Q: What surface of the target does the binder cover? The target is an intein from Kordia, possibly just one domain of it, and the binder is a nanobody.

Target: MKKIYLILIFAFSILFSNAQQKKEIVFLFEDGKDALIENTNEYIYAINREHHFRYRKKDDKKTIVNYASIKNNIFTYETFLKLNKGKKFPDFFSEYTFLIYQKKNESSGFLIEVEKIWLVEEKIID

Starting binder: EVQLVESGGGLVQAGGSLRLSCVASGITLKDSLNAWYRQPPGNERDWVATIYGNIGSYADSVKGRFTVSRDNAKNTLYLQMNSLEPEDTATYYCWDDKRKIWGQGTLVTVSS

Predicted complex (target, then binder):
Amino acid sequence: MKKIYLILIFAFSILFSNAQQKKEIVFLFEDGKDALIENTNEYIYAINREHHFRYRKKDDKKTIVNYASIKNNIFTYETFLKLNKGKKFPDFFSEYTFLIYQKKNESSGFLIEVEKIWLVEEKIID
Amino acid sequence: EVQLVESGGGLVQAGGSLRLSCVASGITLKDSLNAWYRQPPGNERDWVATIYGNIGSYADSVKGRFTVSRDNAKNTLYLQMNSLEPEDTATYYCWDDKRKIWGQGTLVTVSS
């Protein structure tokens, strides 16, 4: 029994070593067009007031960056969907890391790693 | 006038490599979403790869073998195709989403 268990653990570890690298997608946060909902332990970023991303405050995944360093990875939500038009919705979201840029001054801002969350009303069928 | 012109297709042995080019004129590819599609003989046009900014997205059948890139100074979209298989035989088309236009296509034939 122990030998069979060890073989299964070894095979499981090999499968995990083949995980795909995730590419980073940055959304610009613009107050008004987008919304921020603050809860006790988290922020909810609503891109276009429709598409929700969660930042858990305890995760401490927020850095200050120069805008120039991220400008080539800036997407709108619509352009992100178009990038993946040939893929199965919503499965392709798992291929990416999502970040939100909140401007602080003319050249820099906060870059915040966020998690896509799905509210009942927020299904994208197309 | 506005057009996309593909080139670089041809006959190649299985396991070989080709690089396709798509030169744009009358439009600027910078900041546009561009894609490669292919049409196998007797079949429908299939999505291959898309690029926006520096981020590429790929059909499962070509992931790890094909790389899409763009040279903005040359206004040219590229598709690097490695480890080619007979199933990659198709006419390859480039697409520009901003102007909603196709190129005329370039034929790739992969022999066993």

A: It covers a hydrophobic patch formed by the target's Ile25 on a strand, Phe75 on a loop and Leu83 on a helix, along with Lys23, Lys82, Lys87 and the loop around Asn72. Every structure and outcome here is predicted, and none is measured. Numbering runs sequentially along each chain, without an antibody scheme.

Q: The binder's Asp97, in CDR3, forms a salt bridge with target Lys82. How does D97H stack up against the starting design?

A: Far behind it in predicted binding, with no reliable placement on the target. Histidine is mostly neutral, so it probably cannot replace the charge pairing. The start remains the working design, the one each mutant is built on.

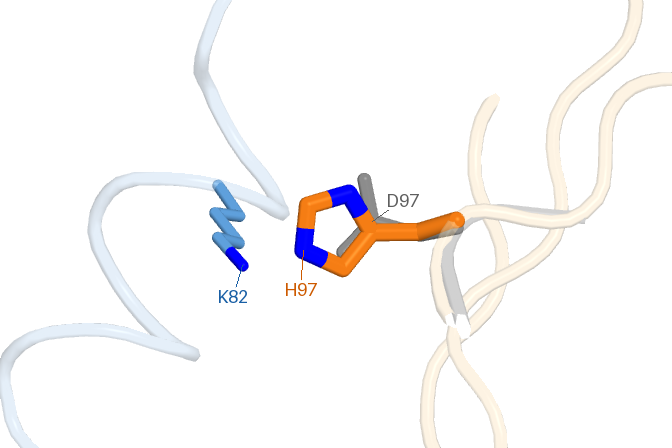
D97H on the earlier pose beside target Lys82, with the old side chain gray, the new one orange and the target blue. Only one of the repeated predictions is pictured each time, with dashes for its possible hydrogen bonds; only those that persist from model to model count as bonds in the text.

Q: In CDR2, Ile51 grazes target Leu83, Asn54 rests on Asn72, Ile55 lies against Lys23, Ile25, Phe75 and Leu83, and Ser57 touches Leu83 and hydrogen-bonds to its backbone. How would binding shift with I51V, N54H, I55E and S57N?

A: It would likely weaken sharply, and no dependable pose emerges. Glutamate on the hydrophobic patch is a plausible cause, though the four changes cannot be separated.

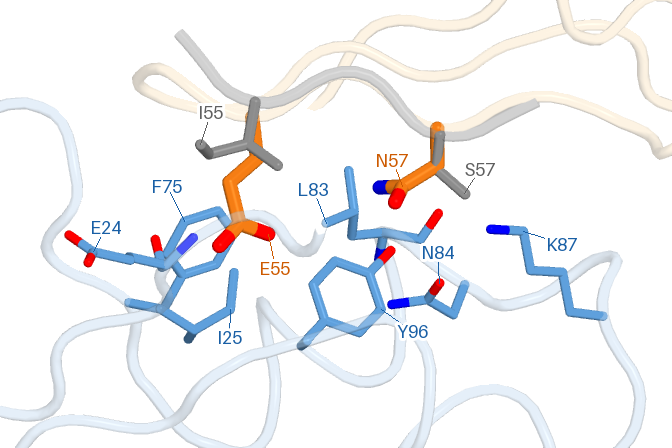
I55E and S57N on the earlier pose, near target Ile25, Phe75 and Leu83.

Q: What consequence does S57G have alone, at that contact with target Leu83?

A: Predicted binding becomes much weaker, with no settled pose. Glycine may both remove packing and loosen CDR2.

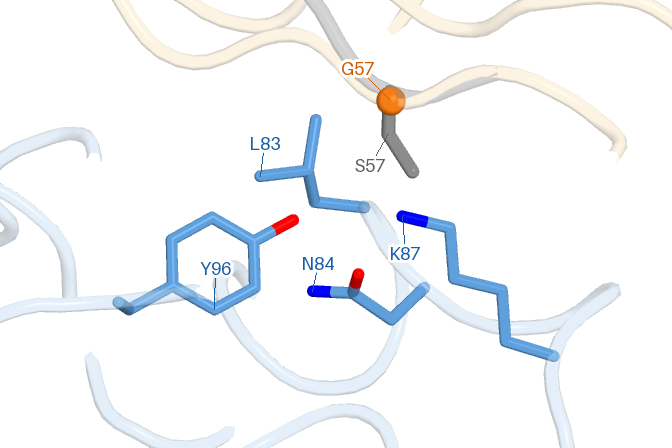
S57G on the earlier pose, near target Leu83 and Asn84.

Q: Also in CDR2, Gly53 skims target Asn72, Gly56 hydrogen-bonds through its backbone to Lys23, and Tyr58 brushes Lys23 and Lys87. Tell me if G53R, G56A, S57D and Y58R together compromise binding.

A: Yes, severely, in the prediction, which leaves the binder's position uncertain. Two arginines near a lysine-rich surface could be responsible, as could losing Ser57.

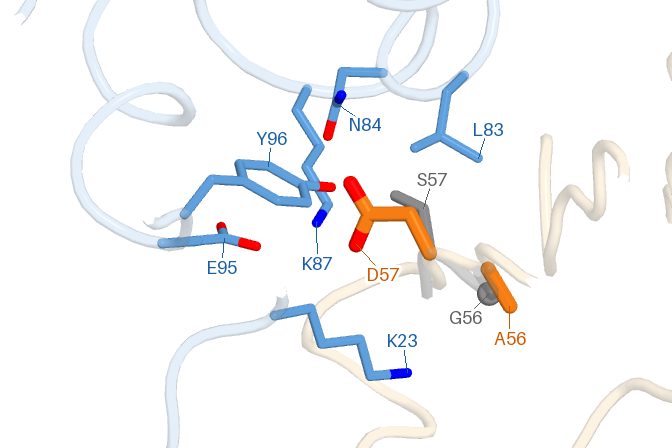
S57D and G56A on the earlier pose, near target Lys23, Leu83 and Asn84.

Q: CDR2's Thr50 sits against target Leu83, and Tyr52 against Phe75 and Thr79. Predict target engagement with T50D and Y52I, plus N54S and I55E.

A: Probably far weaker, with no convincing complex. The likely problem is the cost of burying two carboxylates against hydrophobic residues, though the aromatic ring is gone too.

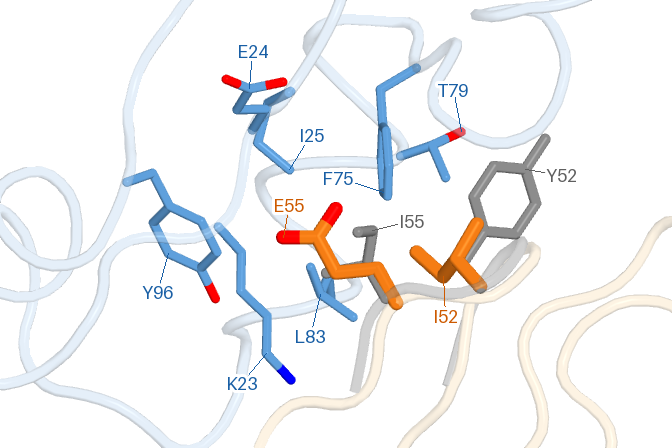
I55E and Y52I on the earlier pose, near target Ile25, Phe75 and Thr79.

Q: Lys98 in CDR3 has no lasting target contact. Does the K98Q mutant hold on as well as before?

A: Yes, about as well in the model. Glutamine finds no steady partner either, so this charge seems unimportant. The working design stays the same.

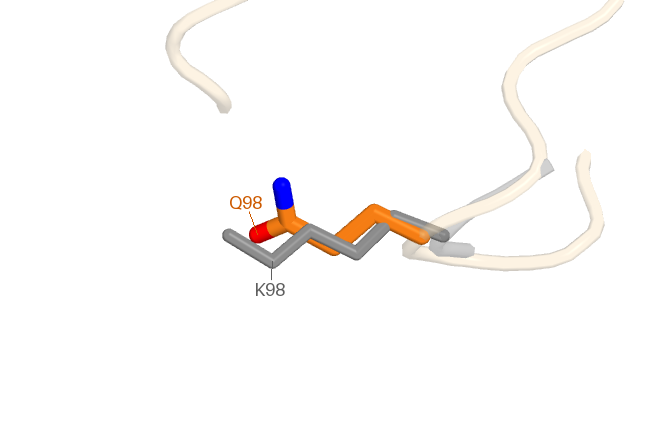
K98Q, with no target residue near enough to draw.

Q: Lys30 in CDR1 makes no steady contact, and Tyr58 only brushes target Lys23 and Lys87. How does K30S with Y58D compare with the working design?

A: It is predicted to come out ahead, and both changes are kept. Ser30 stays free, the Asp58 backbone hydrogen-bonds to target Lys87, and the binder's Lys63 loses its salt bridge to target Glu95. A more negative binder may suit the nearby lysines, but neither change can take sole credit.

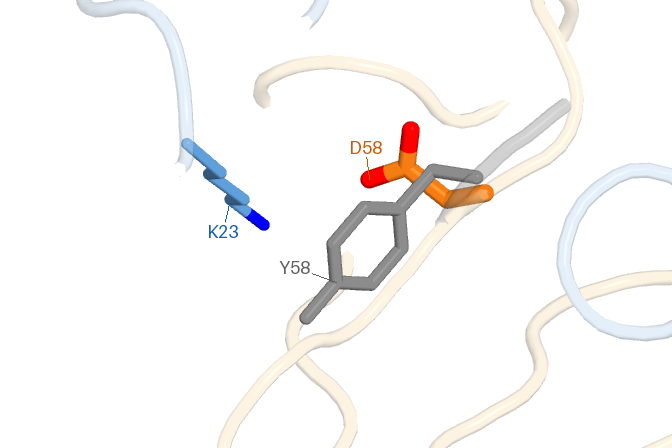
Y58D beside target Lys23.

Q: How would binding shift with Y52W and G53Y, where tyrosine meets target Phe75 and Thr79 and glycine skims Asn72?

A: It would likely weaken greatly, and no trustworthy pose is found. Two larger side chains may crowd the target loop.

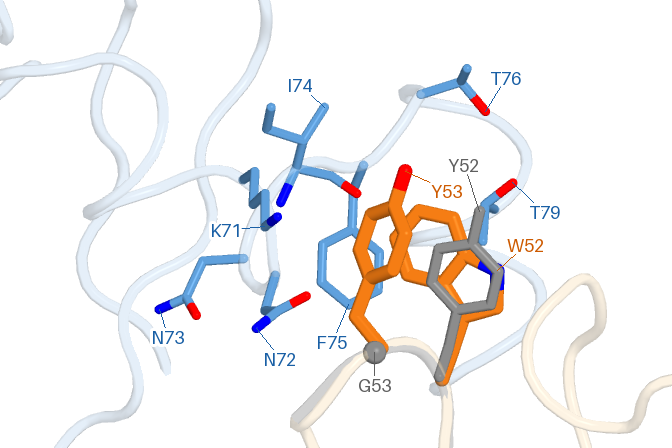
Y52W and G53Y on the earlier pose, near target Asn72, Phe75 and Thr79.

Q: What does Y52G alone do, at the same contact with target Phe75 and Thr79?

A: Computed binding becomes much weaker, without a clear docking position. That suggests the ring supplies important packing.

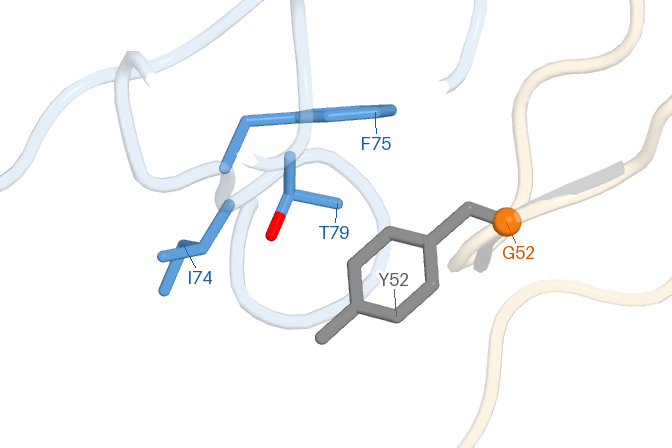
Y52G on the earlier pose, near target Ile74, Phe75 and Thr79.

Q: Leu33 in CDR1 leans on target Lys82, and Asn54 now shares a backbone-to-backbone hydrogen bond with target Asn72. Do L33K and N54Y compromise binding?

A: Yes, a large loss is predicted, and the pose is unresolved. Lys33 might repel target Lys82, or tyrosine might fit poorly against the loop.

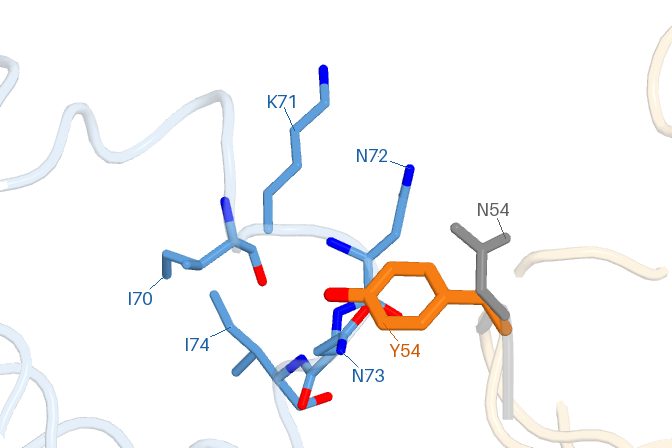
N54Y on the earlier pose, near target Lys71, Asn72 and Asn73.

Q: Lys100 in CDR3 lies near the target's equally positive Lys82. Predict the consequence of K100D for engagement.

A: Probably stronger engagement, and K100D joins the working design. Asp100 makes no steady contact, so the gain seems to come from relieving repulsion.

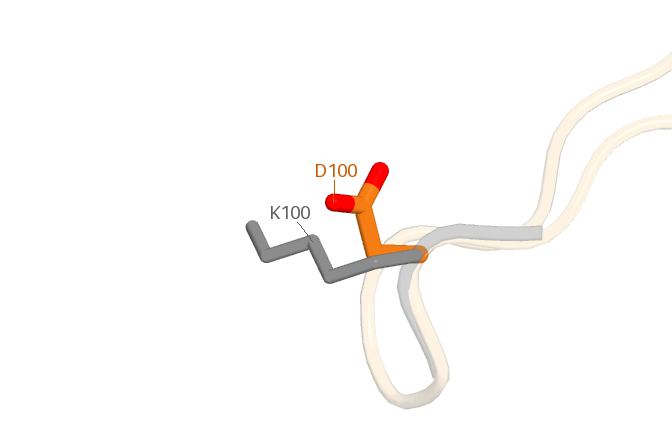
K100D with the old binder laid onto the new pose, and no target residue near enough to draw.

Q: Thr28 in CDR1 has no stable contact, and Gly53 skims target Asn72. With T28D and G53N, does the binder hold on as well?

A: Yes, about equally, by prediction. Asp28 stays free, while Asn53 rests on target Asn72 and hydrogen-bonds to the Ile74 backbone. The added contacts bring no evident gain, and neither change is kept.

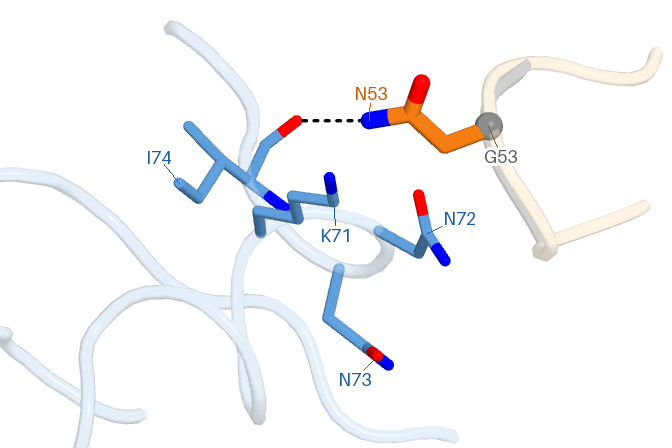
G53N beside target Asn72 and Ile74.

Q: Tyr52 and Ile55 cover the hydrophobic patch, Gly53 is by target Asn72, and Asp58 bonds to target Lys87. Where does a mutant with Y52W, G53Q, I55E and D58Q stand?

A: Far behind the working design in the model, with no credible pose. Every mutant carrying I55E so far fares badly, consistent with the patch rejecting charge, but other changes always accompany it.

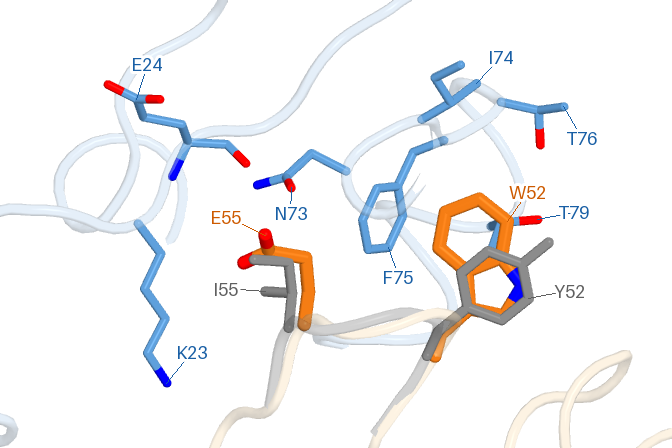
I55E and Y52W on the earlier pose, near target Lys23, Phe75 and Thr79.

Q: How would binding shift with Y52V, at the ring that meets target Phe75 and Thr79?

A: It would likely weaken a great deal. Valine still touches both and reaches target Leu83, but the binder's Asn54 loses its backbone bond to Asn72, and Ile55 leaves Ile25. Tyrosine may hold CDR2 where its neighbours can make their contacts.

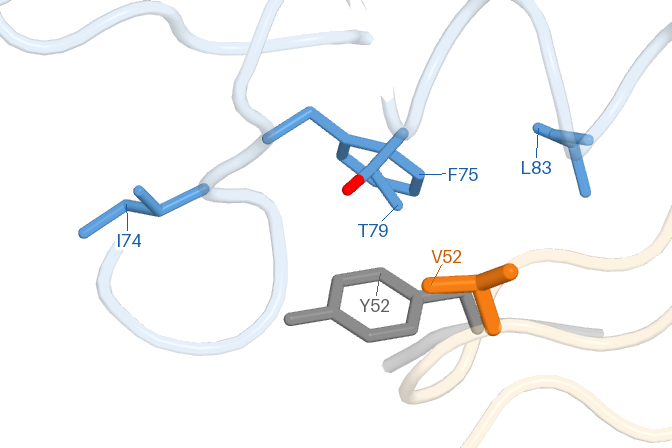
Y52V among target Phe75, Thr79 and Leu83.

Q: What consequence does G53N have by itself, where glycine skims target Asn72?

A: Essentially none for predicted binding, so it is not kept. Asn53 touches target Asn72 and bonds to the Lys71 and Ile74 backbones, but Asn54 loses its hold on Asn72 and Ile55 leaves Leu83. The gains and losses may cancel.

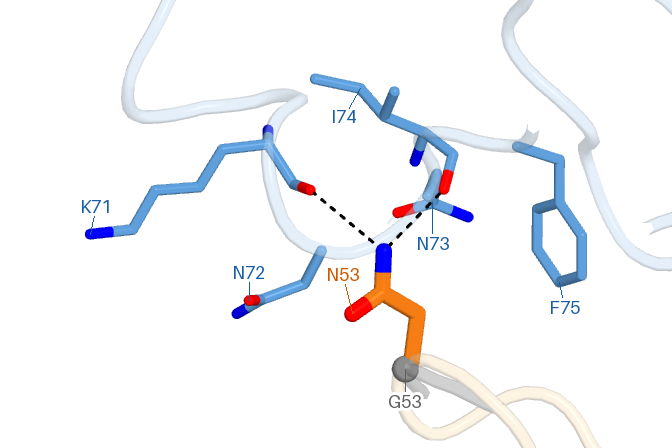
G53N beside target Lys71, Asn72 and Ile74.

Q: Gly56 bonds through its backbone to target Lys23. Tell me if G56Y compromises binding.

A: No, modelled binding is about level, and the working design stands. The bond survives, presumably because it needs no side chain. The binder's Leu33 gains contact with target Thr79 and Leu83, and Asp60 pairs with Lys87, while Ser57 loses its hydrogen bond to Leu83.

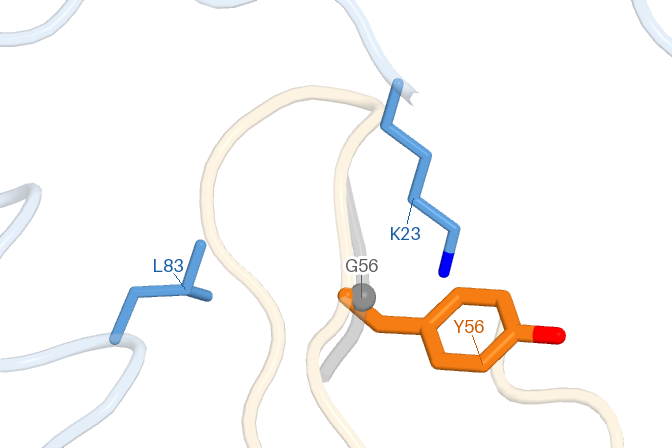
G56Y near target Lys23 and Leu83.

Q: Asp58 also bonds through its backbone, to target Lys87. What do you predict for D58G?

A: Probably much weaker engagement, with no reliable pose. The contact alone does not explain this. Since both tyrosine and aspartate support a complex, glycine may make this stretch too flexible.

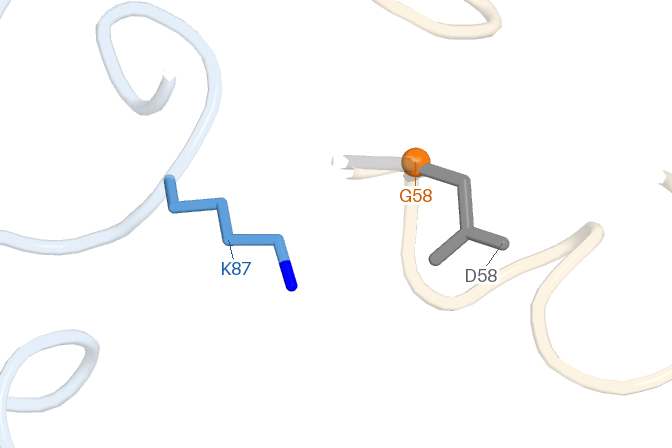
D58G on the earlier pose, beside target Lys87.

Q: Take Y52L, G53S, D58Q and D97R, where the old residues meet target Phe75 and Thr79, Asn72, Lys87 and Lys82. Does that mutant hold on as well?

A: No, it is expected to hold far less well, and it sits differently. Leu52 touches target Glu24 and Asn73, Ser53 bonds to the Glu24 backbone, and Gln58 has no steady partner. Arg97 pairs with target Glu24 and lies against Leu99 and Leu111. Reversing the charge facing Lys82 may help dislodge the original pose.

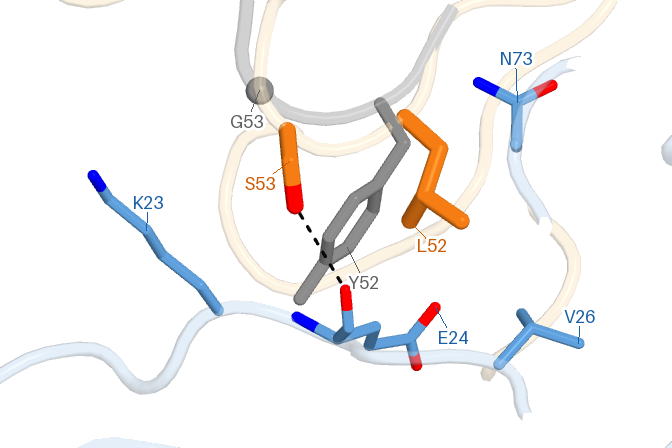
Y52L and G53S near target Glu24 and Asn73, with the old binder laid onto the new pose.

Q: Asn34 in CDR1 has no steady contact, Gly53 and Asn54 face target Asn72, and Gly56 bonds to target Lys23. How do N34L, G53N, N54S and G56F together stack up?

A: Ahead in predicted binding, and all four are kept. Asn53 rests on target Asn72 and bonds to the Ile74 backbone. Ser54 retains the backbone bond with Asn72 and adds one from its hydroxyl. Phe56 keeps the Lys23 bond and Leu34 has no steady partner, while target Leu83 loses its Ile55 contact and Ser57 hydrogen bond. A closer fit to the loop may explain the gain, though G53N alone gives none and the other changes are not isolated.

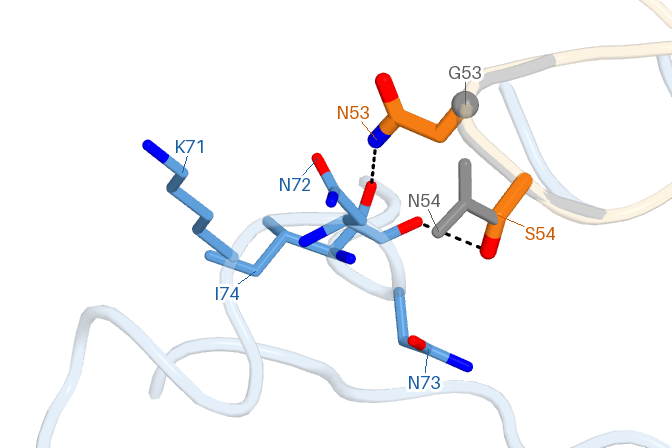
N54S and G53N beside target Asn72 and Ile74.

Q: Which design is best overall?

A: That one, with K30S, N34L, G53N, N54S, G56F, Y58D and K100D. It is predicted to bind far better than the start, and its interface is modelled with confidence.

Final binder: EVQLVESGGGLVQAGGSLRLSCVASGITLSDSLLAWYRQPPGNERDWVATIYNSIFSDADSVKGRFTVSRDNAKNTLYLQMNSLEPEDTATYYCWDDKRDIWGQGTLVTVSS

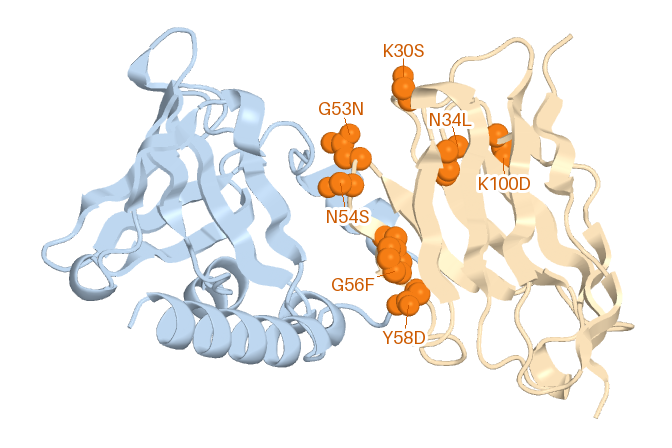
The final complex, with the target pale blue, the binder pale orange and side chains that differ from the start as orange spheres.

Q: What does this target want from a binder?

A: The predictions favor an uncharged CDR2 core: Tyr52 on target Phe75 and Thr79, hydrophobic Ile55 on Lys23, Ile25 and Phe75, and small Thr50 and Ser57 on Leu83, with Ser57 also bonding to Asn84. The binder's Leu33 adds packing on Lys82, and framework Trp47 on Gly86 and Lys87. Small polar residues at binder positions 53 and 54 suit the target loop's backbone, and 56 accepts an aromatic ring.

Near the target's lysines, they favor aspartate at binder positions 97 and 100, and probably 58. They argue against glycine at 57 or 58, shrinking Tyr52 and losing the Asp97 salt bridge. Less certainly, since the evidence comes from combined changes, they disfavor charge at 50 or 55, lysine at 33 and tryptophan at 52.